# Design review: a nanobody against a HicB family antitoxin

The site on this type II toxin-antitoxin system HicB family antitoxin posed a mixed chemical problem: a binder had to cover nonpolar rings, satisfy exposed backbone and accommodate charges of both signs. All structures and outcomes here were computed, not measured.

Target sequence: MKYAMQYVYPALFAQKKEGGYAIEFPDFPWLHAKGKTWTTAFAAAEEALNRWLWHAEEEGKALPRPTNPAALTPAADAFISLIKADTWEYRKKHDTRTIDRMITLPKWLDTMGQERAINYSMLLQSTLMEMFHHNH

Starting nanobody: QVQLQESGGGLVQAGGSLRLSCAASGSTSSIAYMGWYRQAPGKQRELVAAILSSGSALYANSVKGRFTISRDNAANTVYLQMNSLKPEDTAVYYCNVNIKVDEWDAPEYWGQGTQVTVSS

Structure prediction before any mutation:
């Protein structure tokens, strides 16, 4: 199954009596975030959503269809905001796992590459990232 | 496993009231979500109301001001008070619960449904 890797889900921001915000996701009831300000709360919600979606993608889980926030009314002292996740960008920052692959190339190209101190791993990674990013 | 027992449905005239109950039993140590959904014939199942783990409630716009969701945490029971019922509220009402098992998963459980019929 192919994942979009870019998602938007609604989140419920509830203002706490002691100040700050608690965040919950109708489509992911187990996800929680909090922050003392709008900025920190929003960032925490983004992190929680990206982290879970990355996990779900790795595990091959079916993703819920986003709840339409226009059809919902939160209770008093809460509001709905949309949270964007980008698991492509999240992986770039957080997935440090590597694998080894054996490659074969023409000897004359290898000679030229070594003379110029080409990092074949970095070249391959950059090329693959460019190829797949355009399919976002 | 978790078992959900719904009750409180029935036949009522327009403008009347009903109160639905859903009691959760079994492995209910960490309920993350309790909610009510409904499905009318030929339509998709839709959210009616939910209580999140914080106690915050969320309502479909079509039931706003008429329905009230509440929760008894000690009894692991969710209620839906339905006032000013309209014929368009006629549907099978389903209880839905998510039980958090870790930071990654909260499997959902569904009741068998209770019929609500609102006559004009």
């Amino acid at each position: 199954m192919k994942y979009a890797m870019q998602y938007v889900y609604p989140a419920l921001f509830a203002q706490k009596k002691e100040g700050g915000y608690a965040i919950e996701f109708p489509d992911f009831p187990w996800l929680h975030a909090k922050g003392k300000t709008w900025t920190t709360a929003f960032a925490a919600a983004e992190e929680a959503l990206n982290r879970w979606l990355w996990h779900a993608e790795e595990e091959g889980k079916a993703l819920p269809r986003p709840t339409n926030p226009a059809a919902l009314t939160p209770a008093a002292d809460a509001f709905i905001s949309l949270i964007k996740a980008d698991t492509w960008e999240y992986r770039k920052k957080h997935d440090t796992r590597t694998i080894d692959r054996m490659i074969t190339l023409p000897k004359w190209l290898d000679t030229m590459g070594q003379e110029r101190a080409i990092n074949y791993s970095m070249l391959l990674q950059s090329t693959l990232m460019e190829m797949f990013h355009h399919n976002h | 496993q978790v078992q959900l027992q719904e009750s409180g449905g029935g036949l009522v005239q327009a403008g009347g009231s009903l109160r639905l109950s859903c009691a959760a039993s079994g492995s209910t140590s960490s309920i993350a979500y309790m909610g009510w959904y409904r499905q009318a014939p030929g339509k998709q199942r839709e959210l009616v109301a939910a209580i999140l783990s914080s106690g915050s409630a969320l309502y479909a716009n079509s039931v706003k001001g008429r329905f009230t969701i509440s929760r008894d945490n000690a009894a692991n029971t969710v209620y839906l008070q339905m006032n000013s019922l309209k014929p368009e509220d006629t549907a099978v009402y389903y209880c839905n619960v998510n039980i958090k098992v870790d930071e990654w998963d909260a499997p959902e459980y569904w009741g068998q449904g209770t019929q609500v019929t609102v006559s004009s």

Numbering is sequential along each chain and follows no antibody scheme. Target residues are labelled as such, and all others are the binder's. Each round modified the template, meaning the best design so far.

Round 1. A32W/S56T changed A32 in CDR1, which rested on target P29, and S56 in CDR2, which grazed target L12 and A14. After these substitutions, predicted affinity fell below the template's. The variant could not be placed reliably, so contacts offered no explanation.

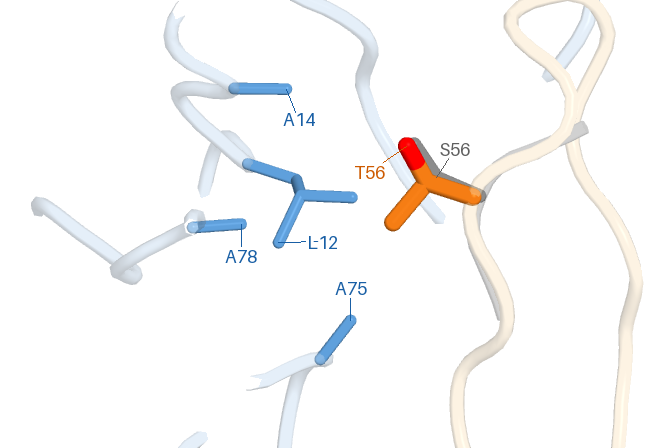
S56T near target L12, A14, A75 and A78, with the old side chain gray, the new one orange and target residues blue. These views use one predicted model apiece and draw its polar contacts as dashes; the text goes by what most predictions agree on, which may be fewer bonds.

Round 2. S56Y/Y59S altered the same lightly engaged serine and Y59, whose backbone paired with that of target T73. This variant's binding was computed to be weaker than the template's. Y56 reached target A14 and hydrogen-bonded to the target Q15 backbone, while S59 kept the pairing, leaving the loss unexplained.

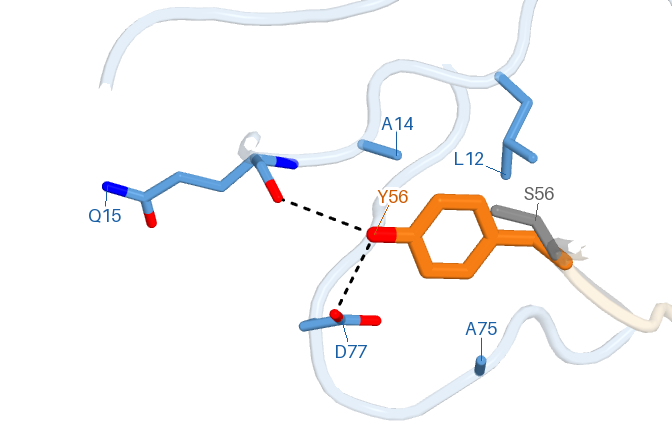
S56Y beside target L12, A14 and Q15.

Round 3. A32W/S53I replaced the alanine on target P29 and a CDR2 serine hydrogen-bonded to target E24 and H32. What the pair produced was essentially unaltered predicted binding, and the template stayed. W32 met target W30 and H32, while I53 lay against target H32 and kept its backbone bond to target E24. The added packing may have offset the loss of the serine's side-chain bonds and of K100's contact with target W30.

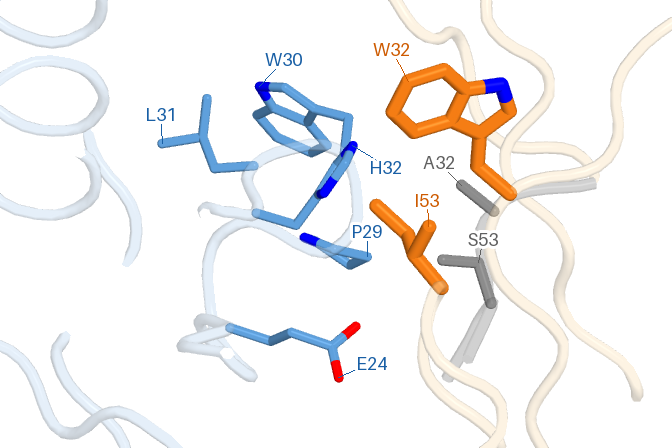
A32W/S53I among target E24, P29, W30 and H32.

Round 4. S53P/S54N replaced adjacent serines that both bonded to target E24 through backbone and side chain. I judged it a predicted loser for binding. Both new residues touched target E24, and P53 also met target H32, but neither formed hydrogen bonds. Proline has no backbone NH to donate, and depriving the carboxylate of both partners at once was probably costly.

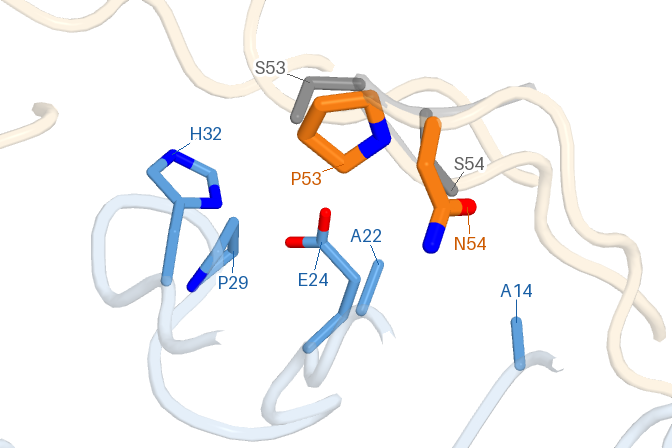
S53P/S54N near target A22, E24 and H32.

Round 5. S56T alone added a methyl group to the serine skirting target L12 and A14. The template was matched in predicted binding and was retained. T56 only brushed target A14 and A78. This suggested that round 1's loss involved A32W or the combination, although A32W had been tolerated alongside S53I.

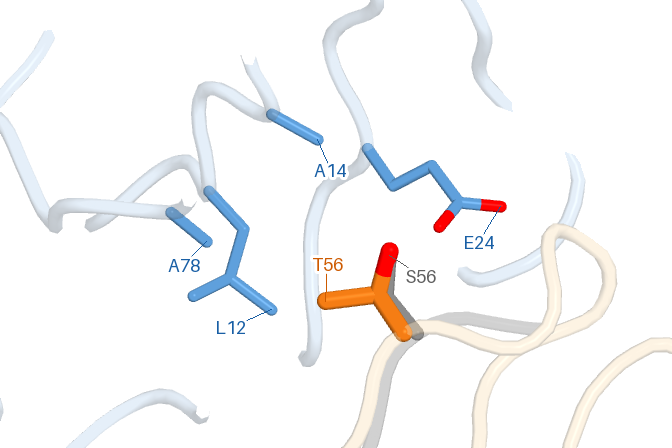
S56T with target L12, A14, E24 and A78.

Round 6. N98F put an aromatic ring at a CDR3 position touching target P29. Taken on its own, it appeared binding-neutral in the model and was not kept. F98 reached target W30 as well as P29, but the extra coverage apparently added little.

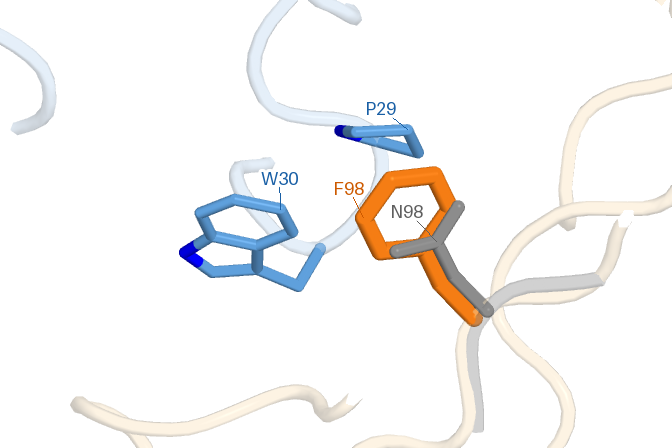
N98F beside target P29 and W30.

Round 7. L52H/D105E changed the CDR2 leucine lying against target E24 and the CDR3 aspartate salt-bridged to target K61. After the change, predicted affinity dropped far below the template's. No dependable structure emerged. A polar ring at 52 or a longer acid at 105 might have fitted poorly, but their effects could not be separated.

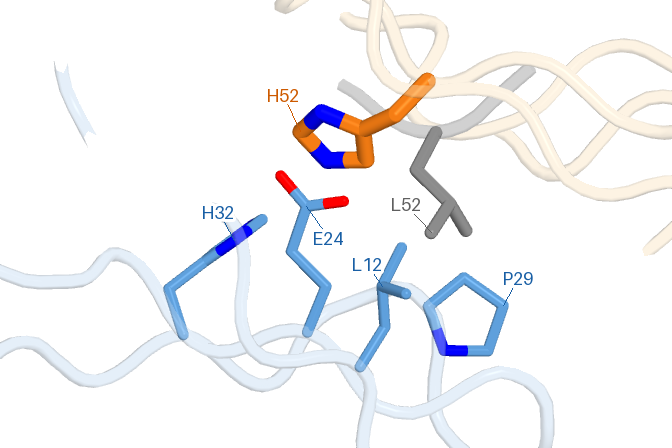
L52H near target L12, E24, P29 and H32.

Round 8. A32Y/L58W enlarged the alanine on target P29 and the CDR2 leucine against target P26 and P74. Binding of this variant was predicted to be far weaker than the template's. Its placement was uncertain, so crowding by either ring remained only a plausible cause.

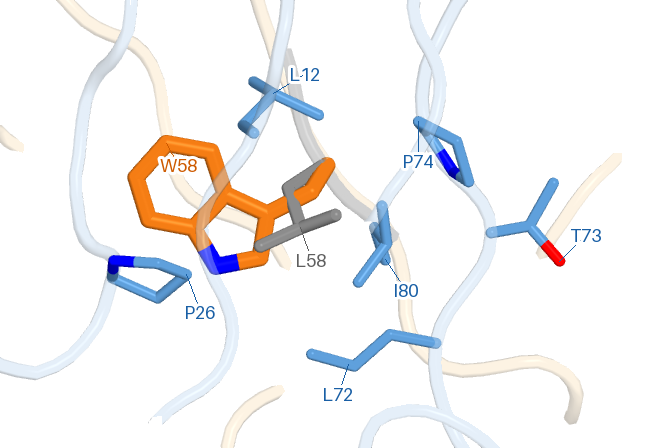
L58W, with the variant laid onto the earlier design's pose, among target P26, L72, P74 and I80.

Round 9. Y59Q removed the ring from the residue paired with target T73. What it produced was about the same computed binding, so the template stood. Q59 preserved the bond between backbones, which presumably depended little on the side chain.

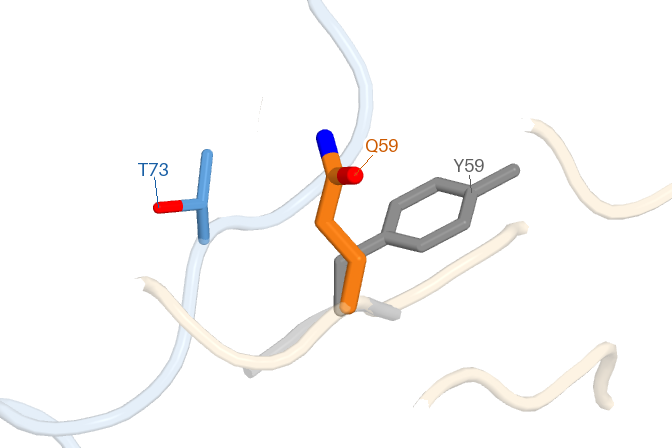
Y59Q beside target T73.

Round 10. L58F/A106P changed the leucine on target P26 and P74 and a CDR3 alanine on target W30. I counted it a loser in predicted binding. P106 still touched target W30, but F58 moved to target L72 and the binder shifted. The A57 backbone switched from target A75 to T73, displacing Y59, and N61 lost its bond to target A70. This slip in register probably outweighed new S56 contacts with target P74 and A75, though neither substitution could be blamed alone.

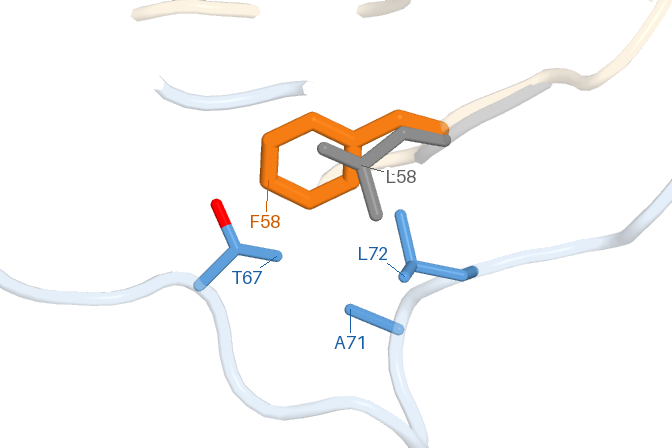
L58F, with the old binder laid onto the new pose, near target T67, A71 and L72.

Round 11. A32V/Y33L put branched aliphatic side chains at the CDR1 positions resting on target P29. With both in place, the template was outperformed in predicted binding, and the variant succeeded it. Both residues still touched target P29, and L58 gained target I80, while S53 lost its bonds to target E24 and S54 lost its backbone bond there. A better fit around the proline may have more than repaid those losses.

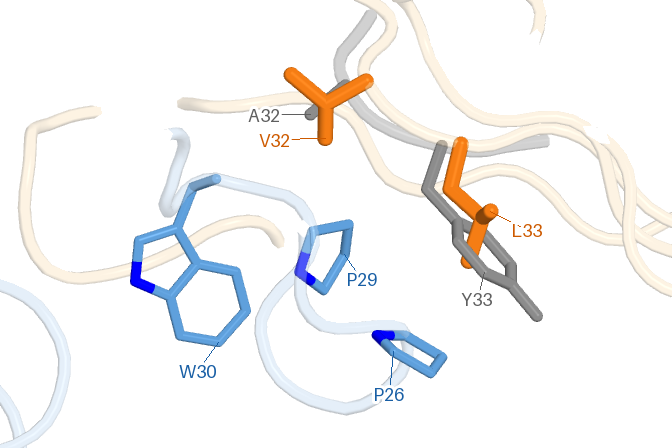
A32V/Y33L with target P26, P29 and W30.

Round 12. L52Y/E103D replaced the leucine against target E24 and shortened the CDR3 glutamate salt-bridged to target R51. Taken together, they appeared neutral for modelled binding and were set aside. Y52 kept the contact and added a hydrogen bond to the target F25 backbone. D103 merely skimmed target W30 and W52, and the salt bridges to target R51 and K61 both vanished. A gain in CDR2 may have cancelled a loss in CDR3.

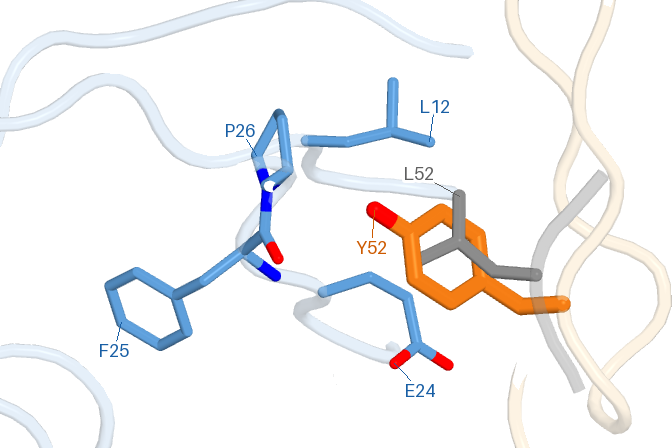
L52Y among target L12, E24, F25 and P26.

Round 13. L52F exchanged that leucine on target E24 for a nonpolar ring. After this single substitution, the binder gained predicted affinity and became the template. F52 spread across target L12, E24 and F25, and Y59 picked up target A75. Broader packing was the likely reason, and it sufficed even though D105 lost its salt bridge to target K61.

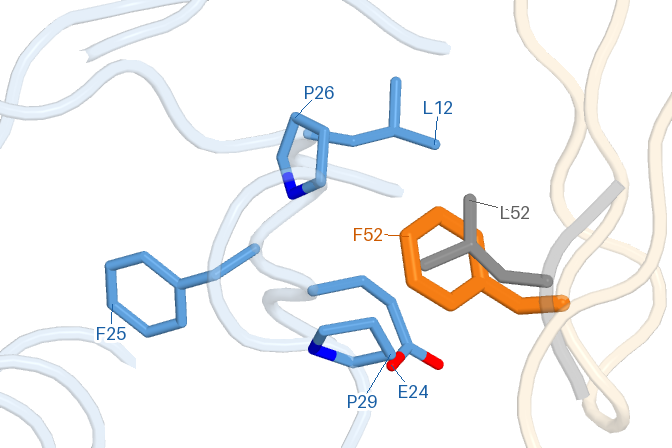
L52F among target L12, E24, F25, P26 and P29.

Round 14. Y59I/D102H changed the tyrosine that paired with target T73 and now touched target A75, plus a CDR3 aspartate grazing target W30. This variant's computed binding was on par with that of the template, which stayed. I59 kept the backbone bond but lost target A75, H102 remained peripheral, and framework L47 and N61 gained contact with target L72. Neither replaced side chain seemed essential.

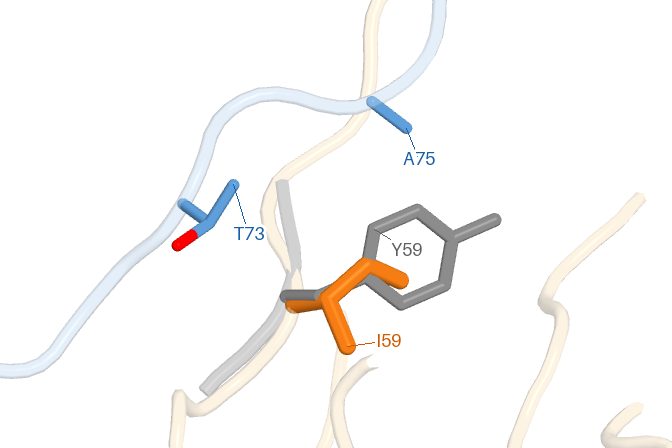
Y59I beside target T73 and A75.

Round 15. S56R/L58F replaced the serine at the fringe of target L12, A14 and E24, and the leucine against target L12, P26, P74 and I80. What the pair produced was tighter predicted binding, and both were carried forward. R56 formed a salt bridge with target E24, and F58 lay on target P26 and L72. F52 also reached target P29, and D105 regained target K61. The new charge pair was a plausible contributor, but neither substitution was tested alone.

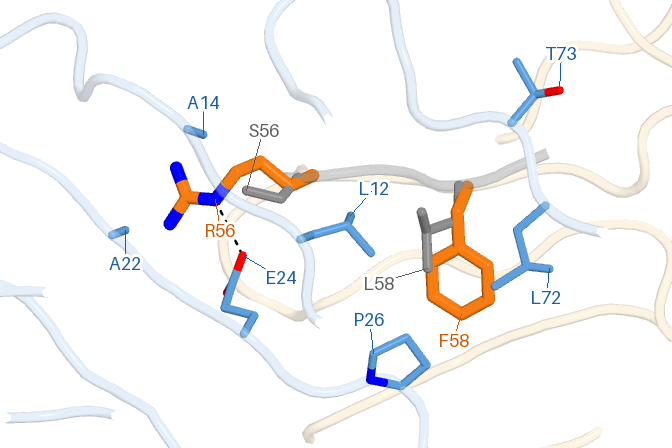
S56R/L58F with target L12, E24, P26 and L72.

Round 16. P107N replaced a CDR3 proline that had no consistent contact with the target. I rated it neutral for predicted binding, and the template was unchanged. N107 found no stable partner either, which probably explained the indifference.

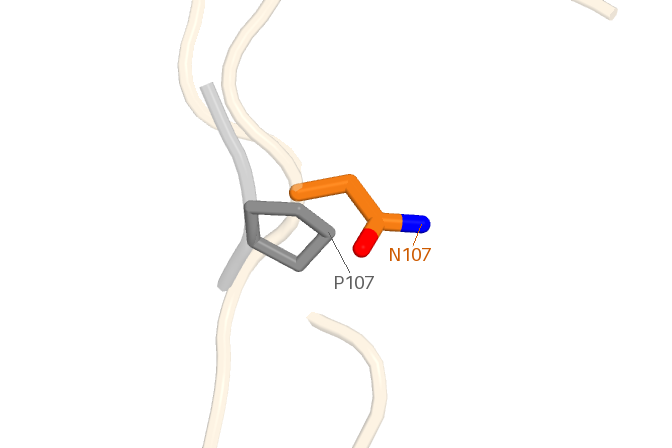
P107N, with no target residue close enough to draw.

The best design came from round 15 and carried A32V/Y33L/L52F/S56R/L58F. Its predicted binding was far better than the starting nanobody's, and its interface was modelled with confidence.

Final sequence: QVQLQESGGGLVQAGGSLRLSCAASGSTSSIVLMGWYRQAPGKQRELVAAIFSSGRAFYANSVKGRFTISRDNAANTVYLQMNSLKPEDTAVYYCNVNIKVDEWDAPEYWGQGTQVTVSS

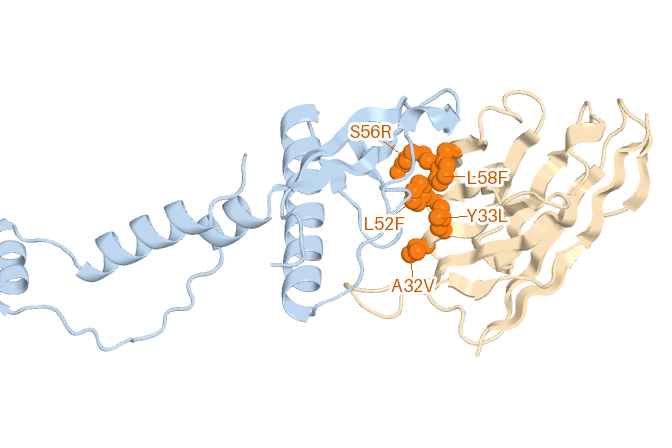
The final complex, with the target pale blue, the binder pale orange and side chains that differ from the start as orange spheres.

The predictions favored nonpolar coverage of target P26 and P29 together with polar partners for target E24. Phenylalanine at 52 had the clearest support, as the only gain isolated by a single substitution. V32 with L33, and R56 with F58, were favored as pairs. In the final model, S54 and R56 served the target E24 carboxylate, while A57, Y59 and framework N61 bonded to the backbone of target A75, T73 and A71. Position 59 tolerated glutamine or isoleucine. In CDR3, W104 lay against target R51, W52 and H55 but was never varied, and the acids at 103 and 105 paired with target R51 and K61.

The predictions disfavored changes that removed the hydrogen bonds from both 53 and 54 or shifted the backbone register. Large aromatics at 32 never appeared in an improved design, and the steepest predicted losses came with L52H/D105E and A32Y/L58W. Every loss involved paired substitutions, so these cautions applied most firmly to the combinations tested.